Binding a Streptomyces alpha-galactosidase with a small helical protein: a walk through one design series

The target was alpha-galactosidase from Streptomyces, an enzyme of a family that removes terminal galactose units from sugar chains; the chain used here may be only one domain of it. All structures and all binding outcomes below were computed, not measured in a laboratory.

Target sequence: MIKRAWSRAAALAGGTAAVLAMTAVTAAPAQAAYWGNWHILAYSDQCLDGSVSQGVRLNSCNGGSHQTWTKFGGYYGQIKHYQSGKCLDGSVSQGVRLKNCNGGSYQQWYPADNGDIVHYQSGKCLDGSVSQGVRLKDCNLGVYQGWW

The site combined strands and loops. Its strand residues included Y34, K71, G115 and D116, and its loops supplied Q31, L41, N114, the stretch from L141 to Q145, and W147 and W148. It therefore offered an aromatic, greasy surface at W148 and L41, a positive charge at K71, negative charges at D113 and D116, and exposed backbone that could accept or donate hydrogen bonds.

The binder was a 94-residue helical miniprotein.

Starting binder sequence: MEKVTRDQAVTIFMKSAFGFVDENFSEDDFTKEELAKIYKPFIIFAKVVFEKYEDSTPEEFLKISKRILKKRFGTREDLLKLGNGLVDLEKYAN

Folding the sequences together gives this model.
């Protein structure tokens, strides 16, 4: 039995076919924000993790303040980081990082029902792997862009 | 009597789905491409199941999740139908 085969199902669902699968997703009702952990589908034990000194990355899920973020769905909003009080911020040129919350388009994220987290300014998706870290990539409906 | 929250429900369902696939299938049953296609729709399905059974406790929701997984996804072909978007999720949540 391959207990971690799901975490190794690499982003082969990327590309045009993955985009077609997204067209079947119905909009969810808006979900009020609450504090929680963002798990990533590609791995059974990796969570979105942030620190001011080391940035935003994946780490083994530990339930701690560095892995505690606002979670919500069905609207664009800020993903706030509990430990630092900062916000998830993204740009194509500078990547994904923590910055002081400013309400701007670089800090607006849409957590979709299908697990995508879509970045308002770029239209790209939050993407994570242990080997390459957390970044913005074209949305591909793959497991490296499945957040829950 | 505590009701399951949305976050608890999605977590219960997704962990149950990972466990179900691990327990009932081998590494030879699916390619990596097929597994990627299967797990993304499970995120959506977890939310559909939660909305149908939102009055359950966490313990009841765990039992519901395991029942649905066993009832609906017992074969490789069942999982591939899910992965190919061929499943009526509202119907499958019964």

Two of its helices met the target. On helix 1, D7 paired with the target's K71 and Y34, while V10, T11, M14 and F18 lay against W148. On helix 2, K40 formed a salt bridge with D116, I43 sat among L41, N114, G115, G146 and W148, and K47 paired with D113. This was the first running best.

The first design carried F18S, at the far end of the helix 1 contact row. Binding to the target was examined for this variant, and the predicted result was parity with the running best, which stayed in place. F18 had rested on the target's W148; the small, polar S18 made no lasting contact, and the modelled pose shifted. The likely inference is that this aromatic contact added little to the predicted binding.

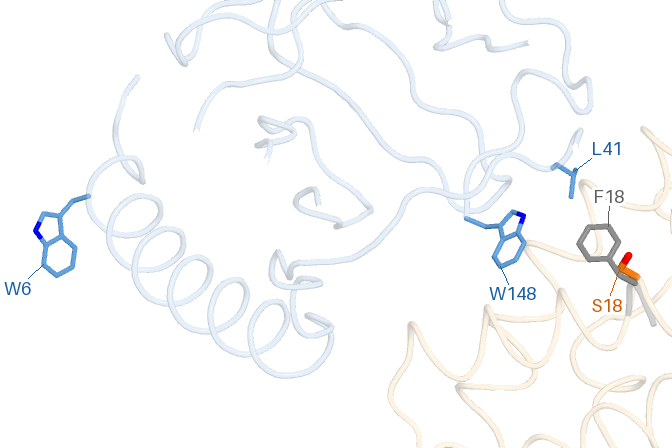
F18S in close-up, with the old side chain in gray, the new one in orange and the target's W6, L41 and W148 in blue. Each close-up shows one of several predicted models, with close polar atoms joined by dashes; the discussion ignores those that don't recur across predictions.

The next design changed D22 to lysine, further along helix 1. Once D22K was made, the binder was predicted to grip the target about as tightly as the running best did, so the starting design was kept. Neither D22 nor K22 held a steady contact with the target. The pose moved a little and F18 gained contact with the target's L41. Reversing a charge probably mattered little here because the residue was not engaged.

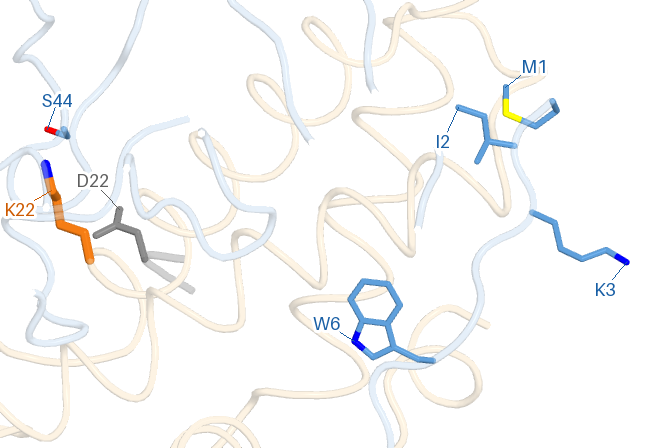
D22K in close-up, with the target's M1, I2, K3, W6 and S44.

Two helix 2 substitutions came together in the third design, I43F+K47W. The pair was expected to weaken binding by a large margin, and it was not carried forward. I43 had filled a greasy patch between L41 and W148, while K47 had paired with D113 and hydrogen-bonded to the backbone of A112 and D113. The variant had no dependable modelled placement, so its new contacts could not be read. Losing the lysine's charge opposite D113 may have hurt, but the two substitutions cannot be separated.

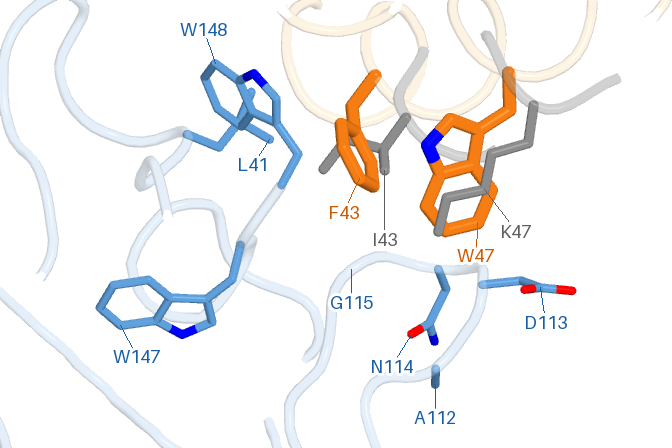
I43F and K47W in close-up, with the target's L41, A112, D113, N114, G115, W147 and W148.

R6A trimmed a long, charged side chain near the start of helix 1. The complex between the target and the R6A variant was predicted to bind as tightly as the running best, which remained the starting design. R6 had lain against the target's Q31; A6 made only light contact with Q31 and W6, and the pose shifted. The arginine's contact was probably peripheral.

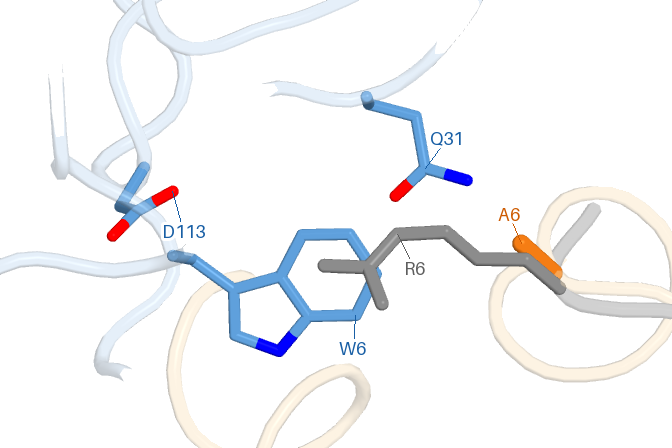
R6A in close-up, with the target's W6, Q31 and D113.

K40N shortened a central helix 2 side chain and removed its charge. Binding to the target was examined for this variant, and the predicted result was a large loss relative to the running best, so K40 was retained. K40 had formed a salt bridge with D116, hydrogen-bonded to the backbone of G142 and Q145, and touched L41, N114, L141 and G146. Asparagine carries no positive charge to answer D116, which plausibly explains the loss, although the model gave no reliable pose for the variant.

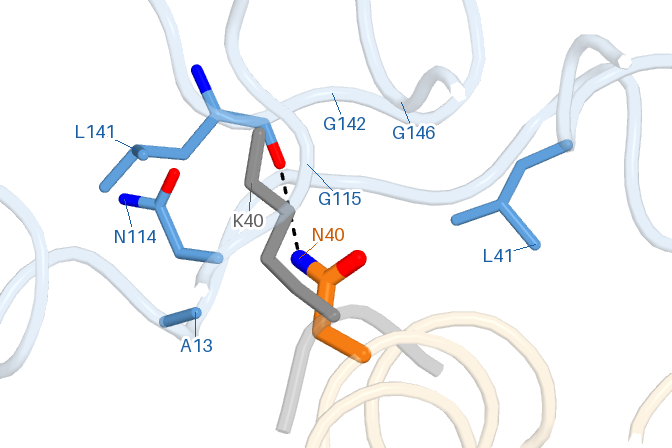
K40N in close-up, with the target's A13, L41, N114, G115, L141, G142 and G146.

I43V was a much gentler substitution, removing a single carbon from the side chain. Once it was made, the binder was predicted to grip the target more loosely than the running best did, and the starting design was kept again. I43 had touched L41, N114, G115, G146 and W148. Valine is also greasy but smaller, so it may have filled the patch less completely; with no trustworthy pose, that remains an inference.

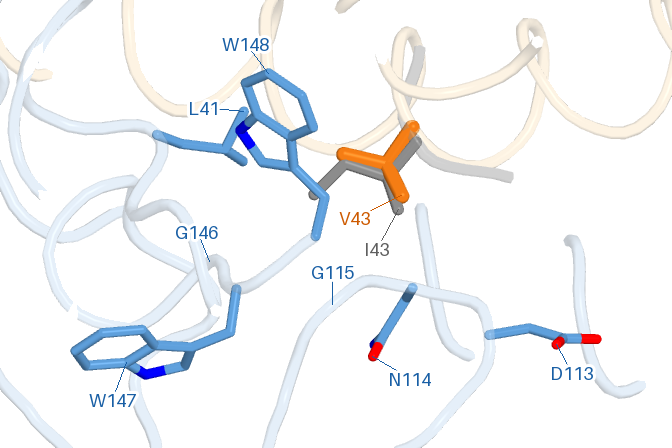
I43V in close-up, with the target's L41, D113, N114, G115, G146, W147 and W148.

K40R kept the positive charge at position 40 but changed the group that carried it. It was expected to improve binding by a large margin, and it became the new running best. R40 kept the salt bridge with D116 and the hydrogen bonds to the backbone of G142 and Q145, and added one to the backbone of N114. It still lay against L41 and L141. The pose shifted and D7 lost its hydrogen bond to Y34. Arginine can form several hydrogen bonds at once while staying charged, which probably suited this acidic, backbone-rich spot.

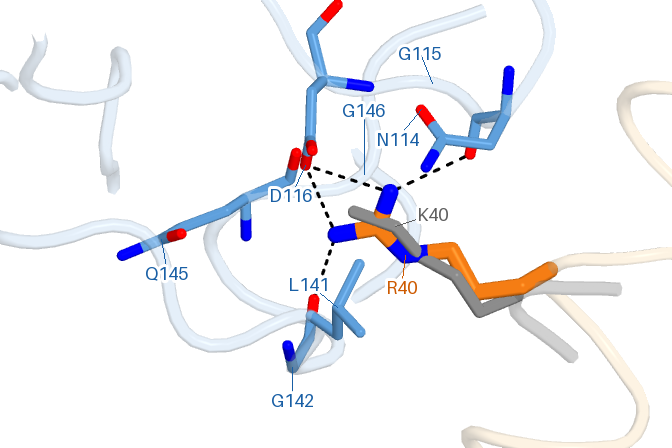
K40R in close-up, with the target's N114, G115, D116, L141, G142, Q145 and G146.

From the R40 design, I43A+G85E cut back the helix 2 isoleucine and placed an acid in a binder loop. The complex between the target and this variant was predicted to bind far less tightly than the running best, and neither substitution was kept. I43 had covered L41, G115, G146 and W148; A43 only grazed W148. The contact of I44 with N114 and the hydrogen bond from K47 to the backbone of D113 also disappeared. G85 had brushed the target's W6, and E85 made no steady contact. The lost greasy surface at position 43 is a likely contributor, but the pair was not separated.

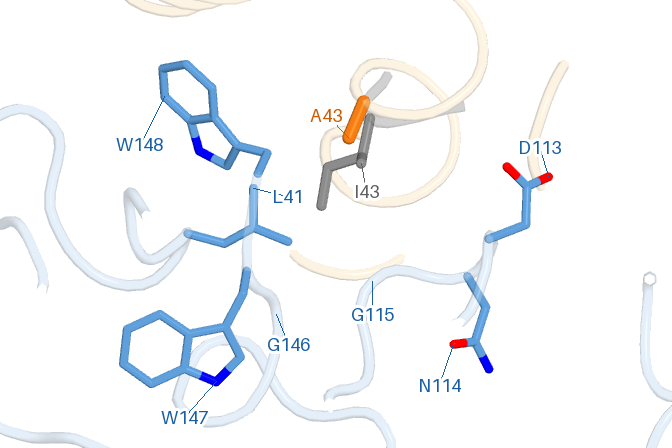
I43A in close-up, with the target's L41, D113, N114, G115, G146, W147 and W148.

I43K put a long, charged side chain in the same place. Binding to the target was examined for this variant, and the predicted result was a large loss relative to the running best, which did not change. K43 hydrogen-bonded to the backbone of W147 and still lay against W148, but no longer met L41, G115 or G146. Contacts by V10, R40 and I44 were lost as the pose moved. A charge is poorly suited to a greasy patch, and one new hydrogen bond apparently did not compensate.

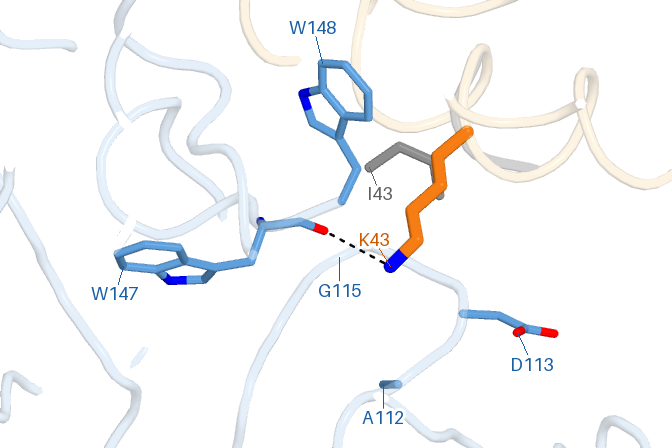
I43K in close-up, with the old binder laid onto the new pose and the target's A112, D113, G115, W147 and W148.

K15E reversed a charge on helix 1, beside M14. Once it was made, the binder was predicted to grip the target about as tightly as the running best did, so K15 stayed. K15 had only skimmed W148, and E15 held no steady contact, though the pose shifted. With so little contact to lose, a small effect is unsurprising.

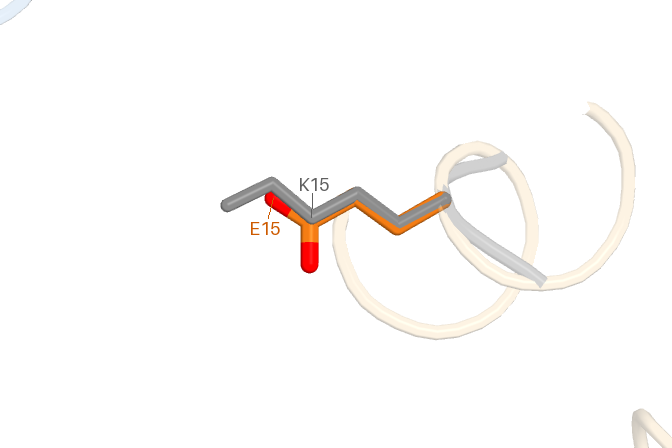
K15E in close-up, with the old binder laid onto the new pose and no target residue near enough to be drawn.

G85T returned to the binder loop, this time alone. It was expected to leave binding as is, and the running best was unchanged. G85 had made slight contact with the target's W6, T85 made none that lasted, and the pose shifted. The loop probably sat at the margin of the interface.

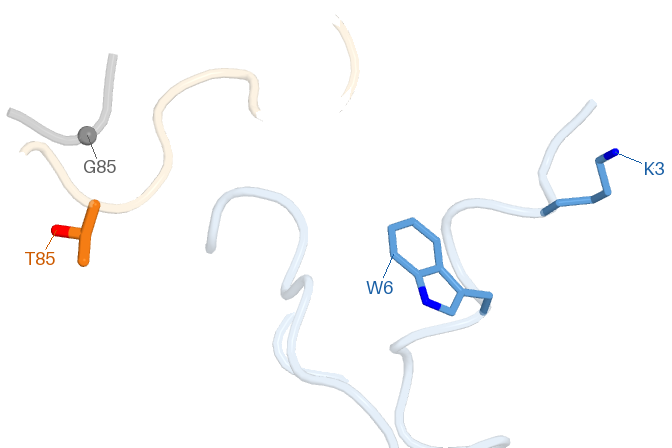
G85T in close-up, with the target's K3 and W6.

R6K+L89H joined a conservative change on helix 1 to a polar one on helix 5. The complex between the target and this variant was predicted to bind as tightly as the running best, so neither was carried forward. R6 had touched Q31 and Y34 lightly, whereas K6 formed a hydrogen bond to Q31. Position 89 had no steady contact before or after, and K32 gained contact with Y144. These gains did not translate into a predicted advantage, and the contacts do not show why.

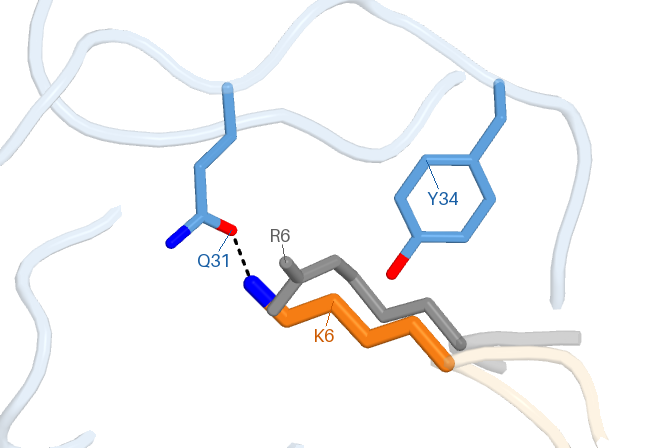
R6K in close-up, with the target's Q31 and Y34.

M14R replaced a flexible, greasy helix 1 side chain with a charged one. Binding to the target was examined for this variant, and the predicted result was a large loss relative to the running best, which kept M14. The methionine had lain against W148. No firm pose emerged for R14, but placing a charge where a greasy side chain had met an aromatic ring is a plausible cause.

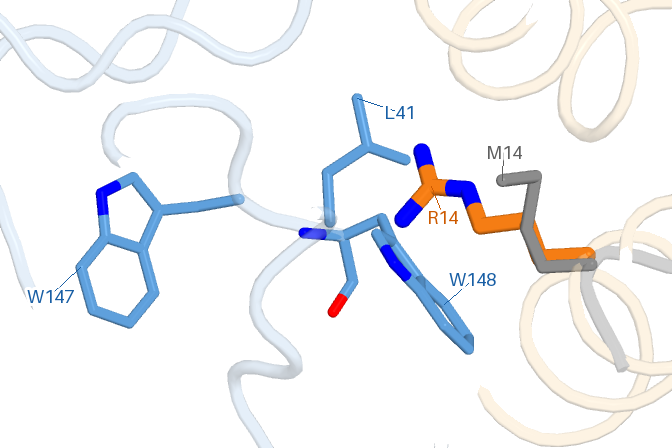
M14R in close-up, with the variant laid onto the earlier design's pose and the target's L41, W147 and W148.

D7G removed the whole acidic side chain near the start of helix 1. Once it was made, the binder was predicted to grip the target more loosely than the running best did, and D7 was kept. D7 had formed a salt bridge with K71 and lain against Y34; G7 had no steady contact. R40 gained contact with G146 but lost its hydrogen bond to the backbone of Q145. The missing partner for K71 is the simplest explanation.

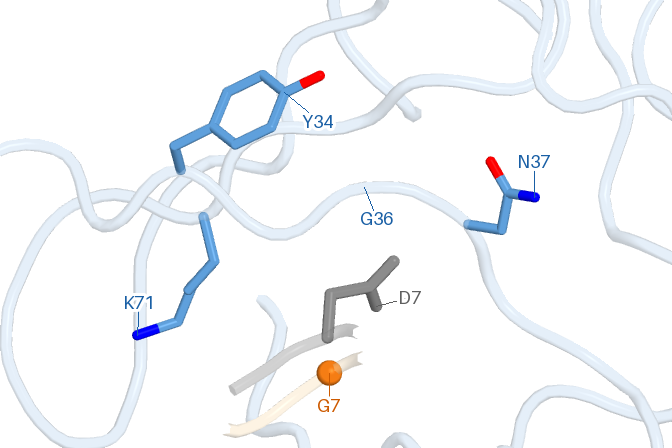
D7G in close-up, with the target's Y34, G36, N37 and K71.

R40Q+G85Q took the charge away from position 40 and lengthened the loop side chain at 85. The pair was expected to weaken binding by a large margin, and the running best held. R40 had paired with D116 and hydrogen-bonded to the backbone of N114, G142 and Q145. Glutamine is polar but uncharged, so it could not replace that salt bridge. This probably contributed, though the pair was not separated and the variant's pose was uncertain.

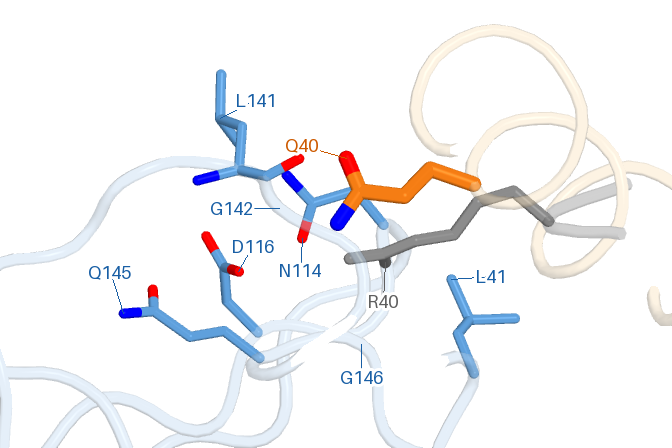
R40Q in close-up, with the target's L41, N114, D116, L141, G142, Q145 and G146.

V10I+K32E enlarged a greasy helix 1 side chain and reversed a charge on helix 2. The complex between the target and this variant was predicted to bind more tightly than the running best, and it took over that place. I10 stayed against W148, as V10 had been, while E32 gained contact with V143. The pose shifted: R6 now hydrogen-bonded to Q31 and D7 to the backbone of N37, while R40 lost its contact with L41. A larger greasy side chain suits W148, but the contacts do not show how the gain divides between the two substitutions.

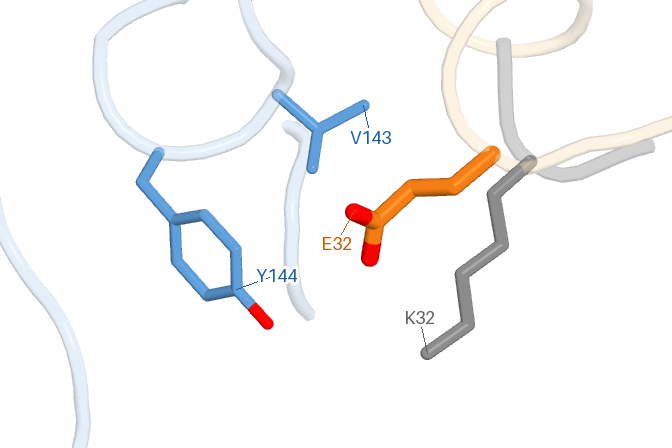
K32E in close-up, with the target's V143 and Y144.

This last variant was the overall best, combining K40R, V10I and K32E, and it was predicted to bind far more tightly than the starting design.

Final binder sequence: MEKVTRDQAITIFMKSAFGFVDENFSEDDFTEEELAKIYRPFIIFAKVVFEKYEDSTPEEFLKISKRILKKRFGTREDLLKLGNGLVDLEKYAN

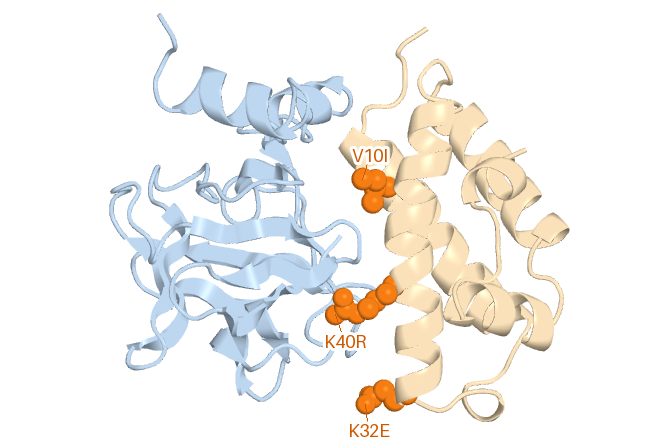
The whole final complex, with the target in pale blue, the binder in pale orange and the side chains that differ from the start as orange spheres.

Taken together, the predictions favor a binder that meets this target with charge at a few fixed points and greasy side chains between them. Position 40 wants a positive charge opposite D116, with arginine favored over lysine; asparagine fared far worse, as did glutamine when paired with G85Q. Position 7 favors an acid facing K71. Position 43 favors isoleucine against L41, G115 and W148: valine and lysine each weakened predicted binding, as did alanine and phenylalanine in paired designs. Position 14 favors methionine over arginine beside W148. Isoleucine at position 10 and glutamate at 32 are worth keeping together, since their separate effects are unknown. K47 pairs with D113 and is sensible to retain, though it was never tested alone. Positions 6, 15, 18 and 22 tolerated the substitutions tried, as did 85 when changed to threonine. What to avoid, above all, is a charge in the greasy patch around W148 at positions 14 and 43, or the loss of a charge that answers D116 or K71.